# Mutating a minibinder against a Desulfuromonas hemerythrin-like protein

The target is a hemerythrin-like metal-binding domain protein from Desulfuromonas.

Target sequence: MGTFIPWTDQICIGIQEIDEQHKQLVELINRLYDAMTQGADRQQAATEILQELMQYTIVHFAVEESLFRIFDYPDYETHRERHQQLRDQVIDINKRVQAGERLITPELLFFLRKWITSHIMVEDKAYGPFLLAKGIEKNWRRTSWLGRIWPGARR

Starting minibinder: QERSREELLKEFKFALKKFFAAVVNFLMDNPPGPTSETLEKFDELLDKYQDKLKKMYRKIIRRDEEDQ

Predicted complex (target, then binder):
Amino acid sequence: MGTFIPWTDQICIGIQEIDEQHKQLVELINRLYDAMTQGADRQQAATEILQELMQYTIVHFAVEESLFRIFDYPDYETHRERHQQLRDQVIDINKRVQAGERLITPELLFFLRKWITSHIMVEDKAYGPFLLAKGIEKNWRRTSWLGRIWPGARR
Amino acid sequence: QERSREELLKEFKFALKKFFAAVVNFLMDNPPGPTSETLEKFDELLDKYQDKLKKMYRKIIRRDEEDQ
């Protein structure tokens, strides 16, 4: 049995910093799944991971939107609207979970999986060639920052 | 007299590299926790780099239009 969302090279859009952010999002969702399916304190462990996922989602979207504005990406508005929809949903769900008003459910896990894989494979993959043509380097940094920011994120 | 397209592009790529480094450094200095304050600081960081990078990119685009 593999991970909930297996990382493959097909997911890469070709920009190192963005691919690393996508990998971190995928890894956070996989950690959320693992917390929900293993261990004694499933809701508490998952609640902590959901907080991290919310923060990282917002940061990731803000970075992508900044690049779109810098380079005048033609599909910016459509991309931003989908970002806003997920951003609002994740913020609302996290707020209610942190307040003890809502539980993390399998339906949320499947929603996140469907959303992130569709988002990366369709929308984000479309902008990769556009940004590369504008001079963003493919291998921006040699050292991955994932292990330095979230030590438990590396698998 | 004026900087060439290649020089402007080199300066822009260097500034963009600094933008990504600043994002990584910010995340390393602000581990996950209360998110609203951290996100406000992050938005300020992004606005600062966004404005500078967009102005630099526009110089490259204007140079390309002049060379046509």
């Amino acid at each position: 049995m593999g991970t909930f969302i297996p990382w493959t090279d097909q997911i890469c859009i070709g920009i190192q910093e963005i691919d690393e952010q996508h990998k971190q999002l995928v890894e956070l969702i996989n950690r959320l799944y693992d917390a929900m399916t293993q261990g004694a304190d499933r809701q508490q462990a998952a609640t902590e991971i959901l907080q991290e996922l919310m923060q990282y989602t917002i940061v990731h979207f803000a970075v992508e939107e900044s690049l779109f504005r810098i380079f005048d990406y033609p599909d910016y508005e459509t991309h931003r609207e989908r970002h806003q929809q997920l951003r609002d949903q994740v913020i609302d769900i996290n707020k209610r979970v942190q307040a003890g008003e809502r539980l993390i459910t399998p339906e949320l896990l499947f929603f996140l999986r469907k959303w992130i894989t569709s988002h990366i494979m369709v929308e984000d993959k479309a902008y990769g060639p556009f940004l590369l043509a504008k001079g963003i380097e493919k291998n921006w940094r040699r050292t991955s920052w994932l292990g330095r920011i979230w030590p438990g994120a590396r698998r | 007299q004026e900087r060439s397209r290649e020089e402007l592009l080199k300066e822009f790529k260097f500034a963009l590299k600094k933008f990504f480094a600043a994002v990584v450094n910010f995340l390393m200095d602000n581990p996950p926790g209360p998110t609203s304050e951290t996100l406000e600081k992050f938005d300020e960081l992004l606005d600062k780099y966004q404005d500078k990078l967009k102005k630099m990119y526009r110089k490259i685009i204007r140079r390309d239009e002049e060379d046509q």

All structures and effects on binding described here were computed, and none has been tested experimentally.

## Aromatic contacts along the helices

The first mutant, Ala21Ser/Tyr57Ser, came out behind the starting design in the prediction. Tyr57, on binder helix 2, had rested against target Phe71 and Lys134, whereas serine only grazed Ile70 and Phe71. Ser21, on helix 1, added just a faint touch on target Trp145. Losing the ring's broad surface probably mattered.

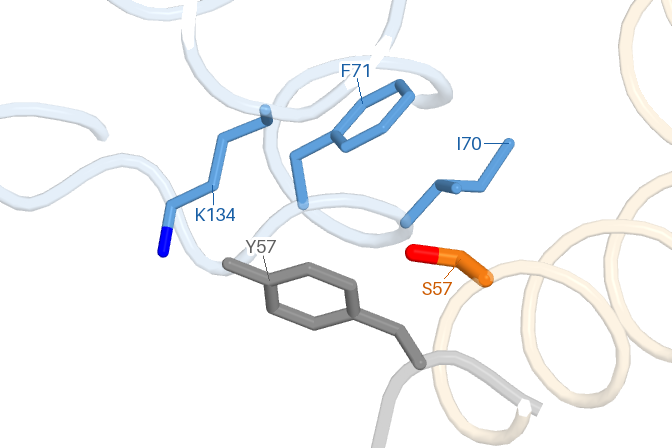
Tyr57Ser beside target Ile70, Phe71 and Lys134, with the old side chain gray, the new one orange and target residues blue. These views use one predicted model apiece and draw its polar contacts as dashes; the description keeps to bonds found in a majority of the models.

Leu16Phe/Tyr57Val was predicted to impair binding. Leu16, on helix 1, had met target Phe71, Ile136 and Trp140; phenylalanine met Leu67, Trp140 and Trp145 in a shifted pose. Val57 reached target Ile70 and Phe71 but not Lys134. Both replacements were hydrophobic, suggesting that shape also counted.

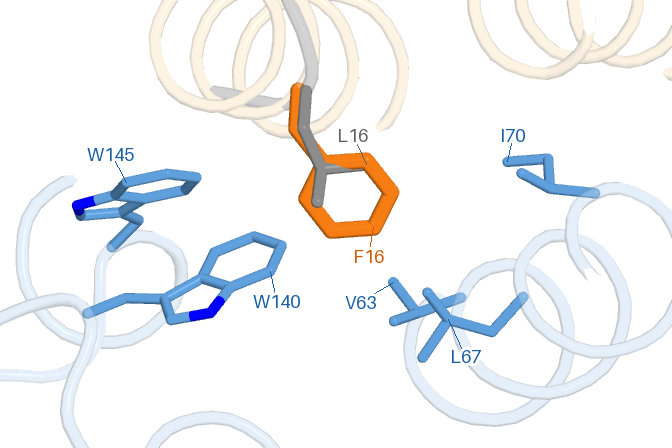
Leu16Phe with target Val63, Leu67, Ile70, Trp140 and Trp145, the old binder overlaid on the new pose.

Phe20Leu/Leu46Asn was a poorer predicted binder than the baseline, still the starting design. On helix 1, Phe20 had spanned target Glu17, Leu67 and Trp140, while leucine lay against Val63 and Trp145 as the binder moved. On helix 2, Asn46 traded a nonpolar contact with target Ala62 for a hydrogen bond to Ser66, which apparently could not offset the other changes.

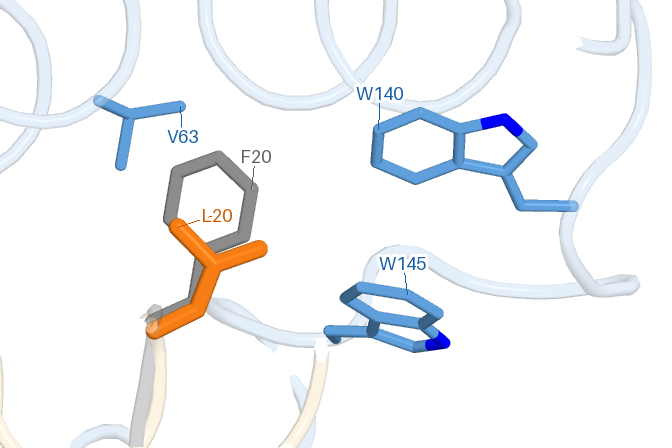
Phe20Leu with target Val63, Trp140 and Trp145, the old binder overlaid on the new pose.

## The tryptophan patch and the Val59 surface

Lys17Ile/Thr38Gln left predicted binding about unchanged and was not kept. Lys17, on helix 1, had leaned on target Trp140, but isoleucine found no stable partner. Position 38, on helix 2, had none before or after. Although the pose shifted, the lysine contact seemed dispensable.

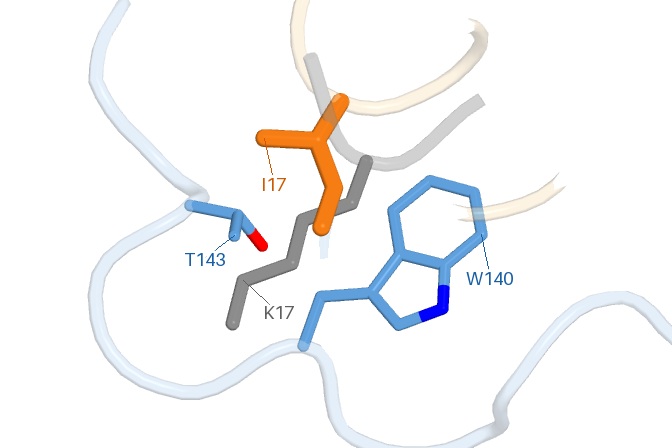
Lys17Ile near target Trp140 and Thr143.

By the model, Thr35Gln/Phe42His was far less likely to bind. Phe42, on helix 2, had covered target Val59; histidine made no lasting contact, and the binder moved. In the loop, Gln35 lost threonine's light touch on target Gln55. A smaller, more polar ring plausibly suited the nonpolar valine poorly.

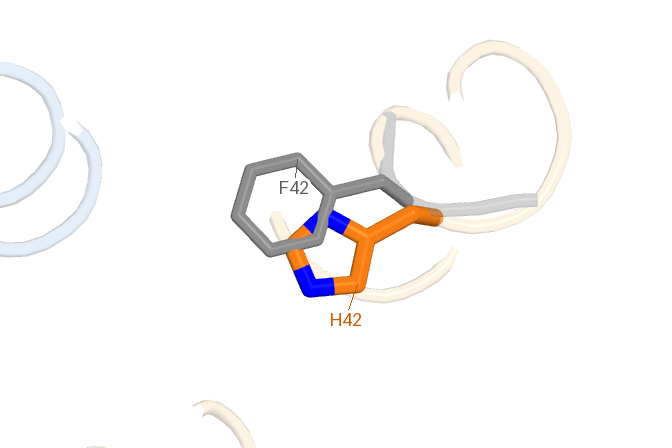
Phe42His, the old binder overlaid on the new pose, with no target residue close enough to draw.

Leu9Val/Lys17Arg came out ahead in the prediction and became the baseline. Position 9, on helix 1, had no steady target contact either way. Arg17 kept the contact with target Trp140 and added Trp145. Arginine's flat, charged tip can lie well against aromatic rings, a plausible explanation, although neither mutation was tried alone.

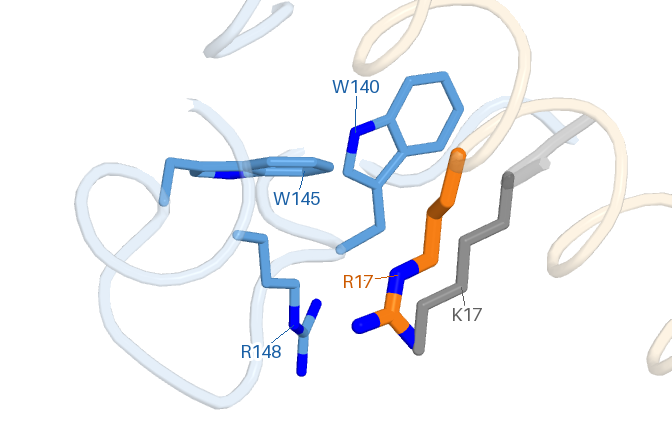
Lys17Arg with target Trp140, Trp145 and Arg148.

## The middle of the interface and the binder loop

Phe20Ile/Gln50Thr was expected to hurt binding. Phe20 had lain against target Glu17 and Leu67, whereas isoleucine merely brushed Glu17 and Trp140. On helix 2, Thr50 exchanged glutamine's hydrogen bond to target Arg69 for one to Ser66, while binder Asp47 and Asp51 formed salt bridges with Arg69. These polar gains may have been outweighed by the missing ring.

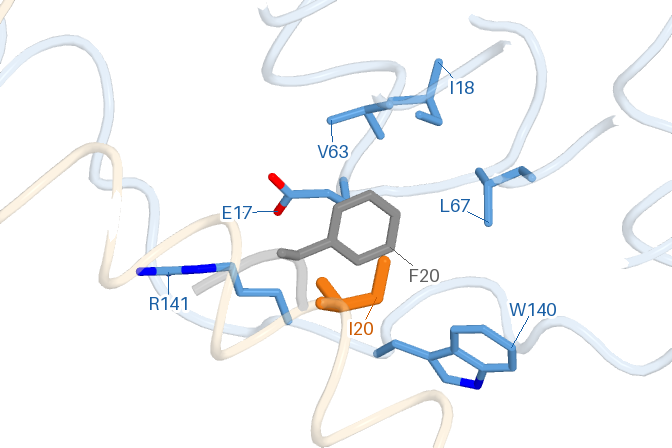
Phe20Ile amid target Glu17, Ile18, Val63, Leu67, Trp140 and Arg141.

Phe19Asn/Pro32Gln fell behind the baseline in the prediction. Asparagine lost the helix 1 phenylalanine's contact with target Val63. Loop residue Pro32 had sat against target Glu52, while glutamine only skimmed Gln51, Met54, Asn94 and Gln98. The shifted pose also brought binder Arg17 near target Arg141, so charge repulsion may have compounded the lost packing.

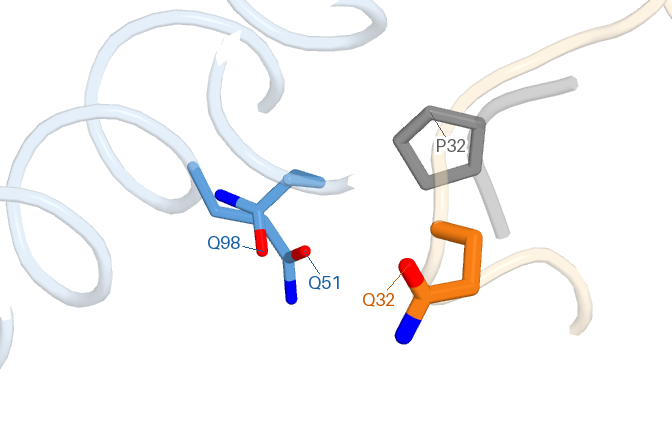
Pro32Gln with target Gln51 and Gln98, the old binder overlaid on the new pose.

Val24Ala/Leu53Phe was a much poorer predicted binder. Val24, on helix 1, had touched target Ile149, and Leu53, on helix 2, had touched Ile70. The mutant could not be placed reliably, so a gap at 24 and crowding at 53 remained conjectures.

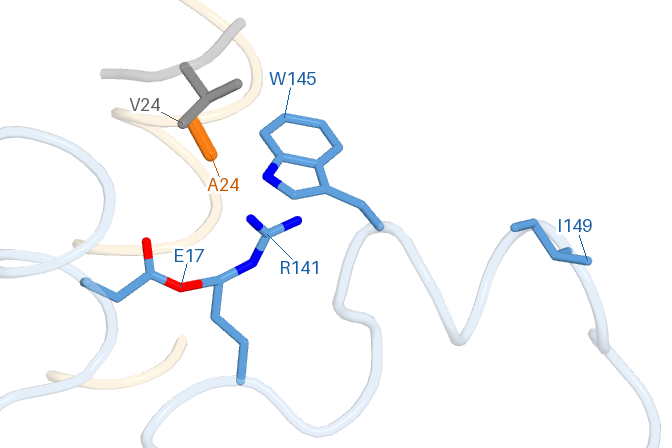
Val24Ala with target Glu17, Arg141, Trp145 and Ile149.

Phe20Ile/Phe42Leu was predicted to impair binding severely. Ile20 kept target Glu17 but exchanged Leu67 for Trp150. Where Phe42 had covered target Val59 and Ala62, leucine scarcely reached Ala62. The pose shifted, and binder Lys13 lost its salt bridge to target Glu137. Smaller aliphatic side chains apparently could not replace both rings.

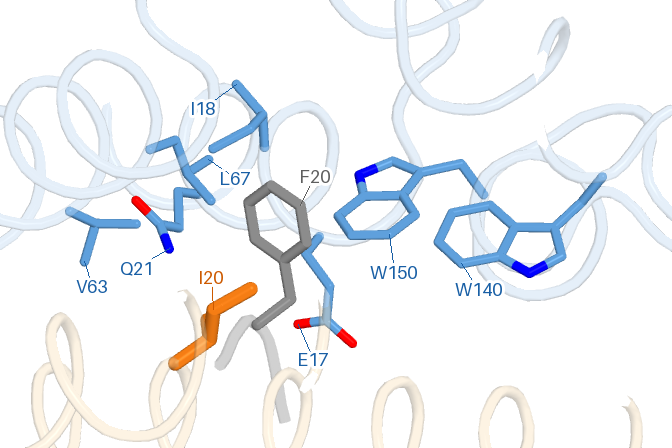
Phe20Ile amid target Glu17, Ile18, Gln21, Val63, Leu67, Trp140 and Trp150.

Arg17His/Phe42His came out far behind in the prediction. His17 kept target Trp145, lost Trp140 and hydrogen-bonded to Arg148 in a shifted pose. His42 lost target Val59 and only grazed Ala62. This repeated pattern pointed toward position 42, without isolating it.

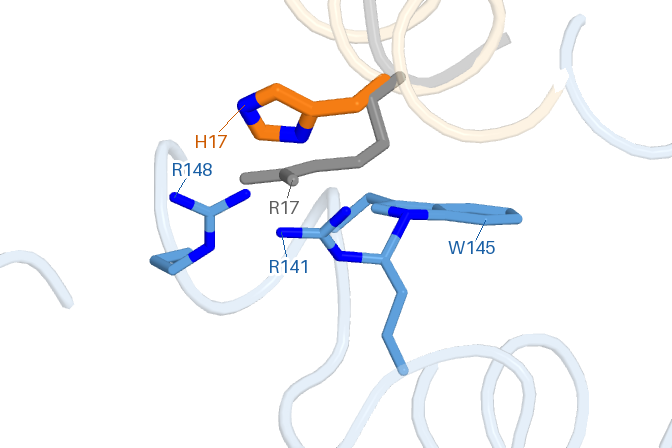
Arg17His with target Arg141, Trp145 and Arg148, the old binder overlaid on the new pose.

Pro32Leu/Pro34Asn made little difference to predicted binding and was set aside. Leu32 met target Gln55 and Tyr56 in place of Glu52. Pro34 had hardly reached target Gln51, while Asn34 formed a backbone hydrogen bond with Gln55. Binder Asn30 and Gln50 lost their hydrogen bonds to target Gln55 and Arg69, respectively, so gains and losses may have cancelled.

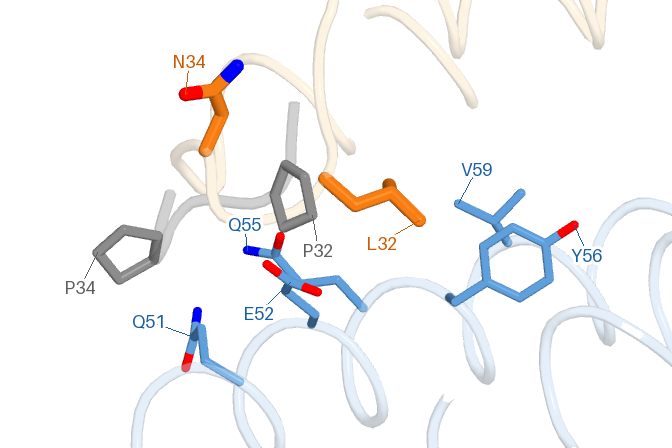
Pro32Leu/Pro34Asn with target Gln51, Glu52, Gln55, Tyr56 and Val59.

## The target surface from Gln55 to Phe71

The model made Phe19Ile/Tyr57Ile much less likely to bind. Phe19 had contacted target Val63, and Tyr57 had covered Ile70 and Phe71. No dependable pose emerged to explain the result, though branched side chains may have fitted these sites less well than flat rings.

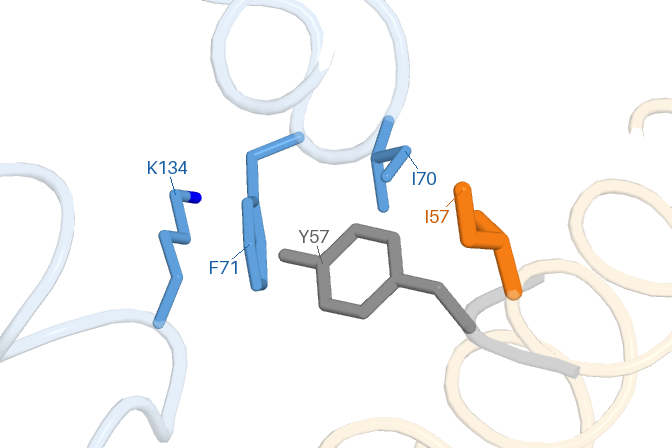
Tyr57Ile with target Ile70, Phe71 and Lys134, the mutant overlaid on the earlier design's pose.

Leu27Ile/Leu46Thr was predicted to improve binding and was carried forward as the baseline. On helix 1, Leu27 had met target Tyr56 and Val59; isoleucine settled against Gln55, Ile58 and Val59. Thr46 retained only a trace of leucine's contact with target Ala62. The binder shifted, bringing its Lys13 and Leu16 onto target Trp145 while Arg17 left Trp140. The benefit may have come from this overall reseating.

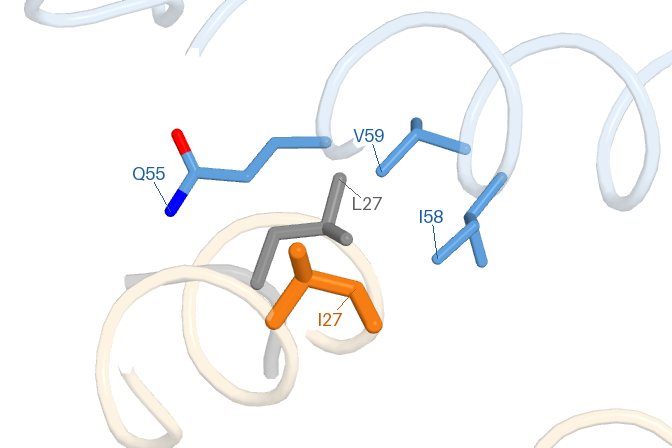
Leu27Ile with target Gln55, Ile58 and Val59, the old binder overlaid on the new pose.

Leu53Glu/Tyr57Phe was expected to hurt binding greatly. Leu53 had rested on target Ile70, while Tyr57 had covered Ile70 and Phe71 and hydrogen-bonded to the Lys134 backbone. The mutant's placement was too uncertain to read contacts from. Charge beside a hydrophobic patch, loss of the tyrosine hydroxyl, or both could have been responsible.

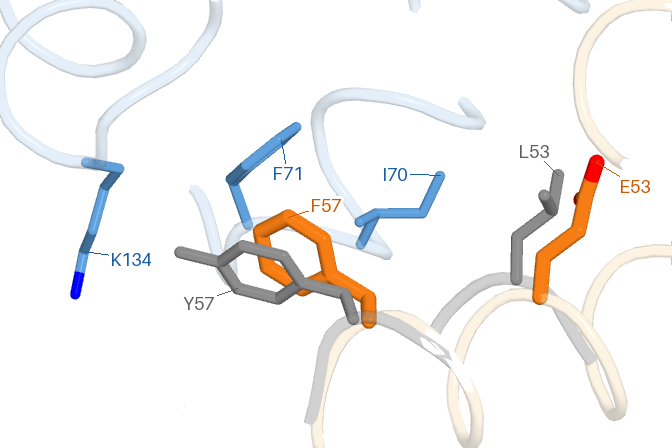
Leu53Glu/Tyr57Phe with target Ile70, Phe71 and Lys134, the mutant overlaid on the earlier design's pose.

Lys13Met/Gln50Thr was a better predicted binder and replaced the baseline. Met13, on helix 1, gave up lysine's salt bridge to target Glu137 and its contact with Trp145. Thr50 still touched target Ser66 and Arg69 but hydrogen-bonded only to Ser66. Nearby, binder Phe12 reached target Ile136, and binder Lys54 hydrogen-bonded to the Arg69 backbone. The mutated residues' own contacts did not explain the gain. Since Gln50Thr had fallen behind alongside Phe20Ile, its partner mutation or the surrounding design presumably mattered.

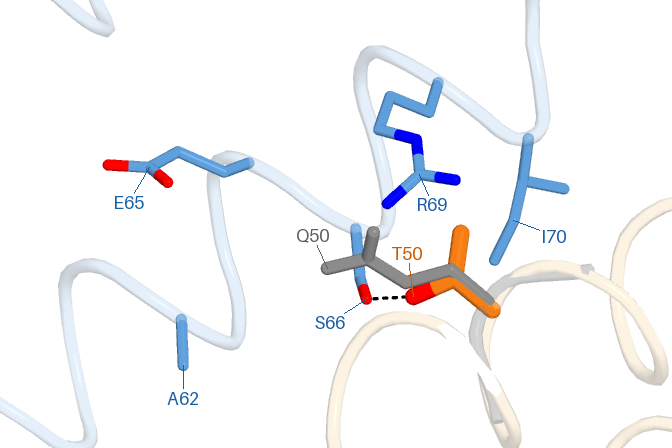
Gln50Thr with target Ala62, Glu65, Ser66, Arg69 and Ile70.

## What this target wants from a binder

The best design carried Leu9Val/Lys13Met/Lys17Arg/Leu27Ile/Leu46Thr/Gln50Thr. It came out far ahead of the start in the prediction, with a confidently modelled interface.

Final minibinder: QERSREELVKEFMFALRKFFAAVVNFIMDNPPGPTSETLEKFDELTDKYTDKLKKMYRKIIRRDEEDQ

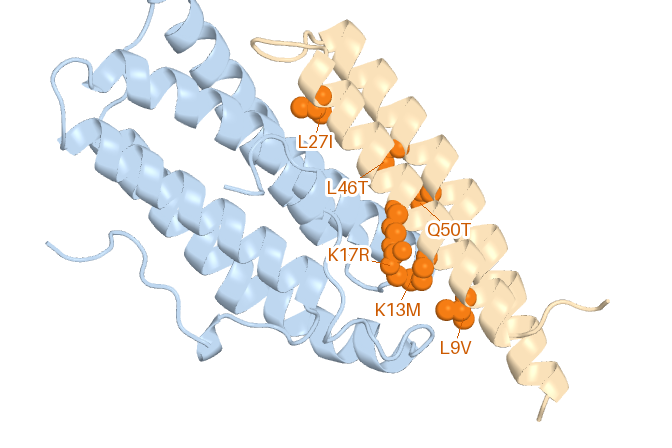
The final complex, with the target pale blue, the binder pale orange and side chains that differ from the start shown as orange spheres.

The predictions favored a broad hydrophobic face with aromatic residues at binder positions 19, 20, 42 and 57. In the final model, Phe19 lay against target Ser66, Phe20 against Glu17, Val63, Trp145 and Leu146, Phe42 against Ile58 and Ala62, and Tyr57 against Ile70 and Phe71. Medium-sized aliphatic residues filled in around them: binder Leu16 at target Trp140, Val24 at Ile149, Ile27 at Ile58 and Val59, and Leu53 at Ile70.

Polar contacts bordered this face. Binder Arg17 lay against target Trp145, and Thr50 hydrogen-bonded to Ser66. Binder Asp43, Asp47 and Asp51 paired with target Arg87 or Arg69, and Lys54 with Asp72, although these salt-bridging residues were never mutated.

The predictions argued against smaller or more polar replacements for the three phenylalanines, against replacing Tyr57, and against bulk or charge at 53. The loop prolines appeared more negotiable, and a new hydrogen bond did not guarantee a predicted gain. Because every mutant paired two mutations, these preferences remained inferences about the individual positions.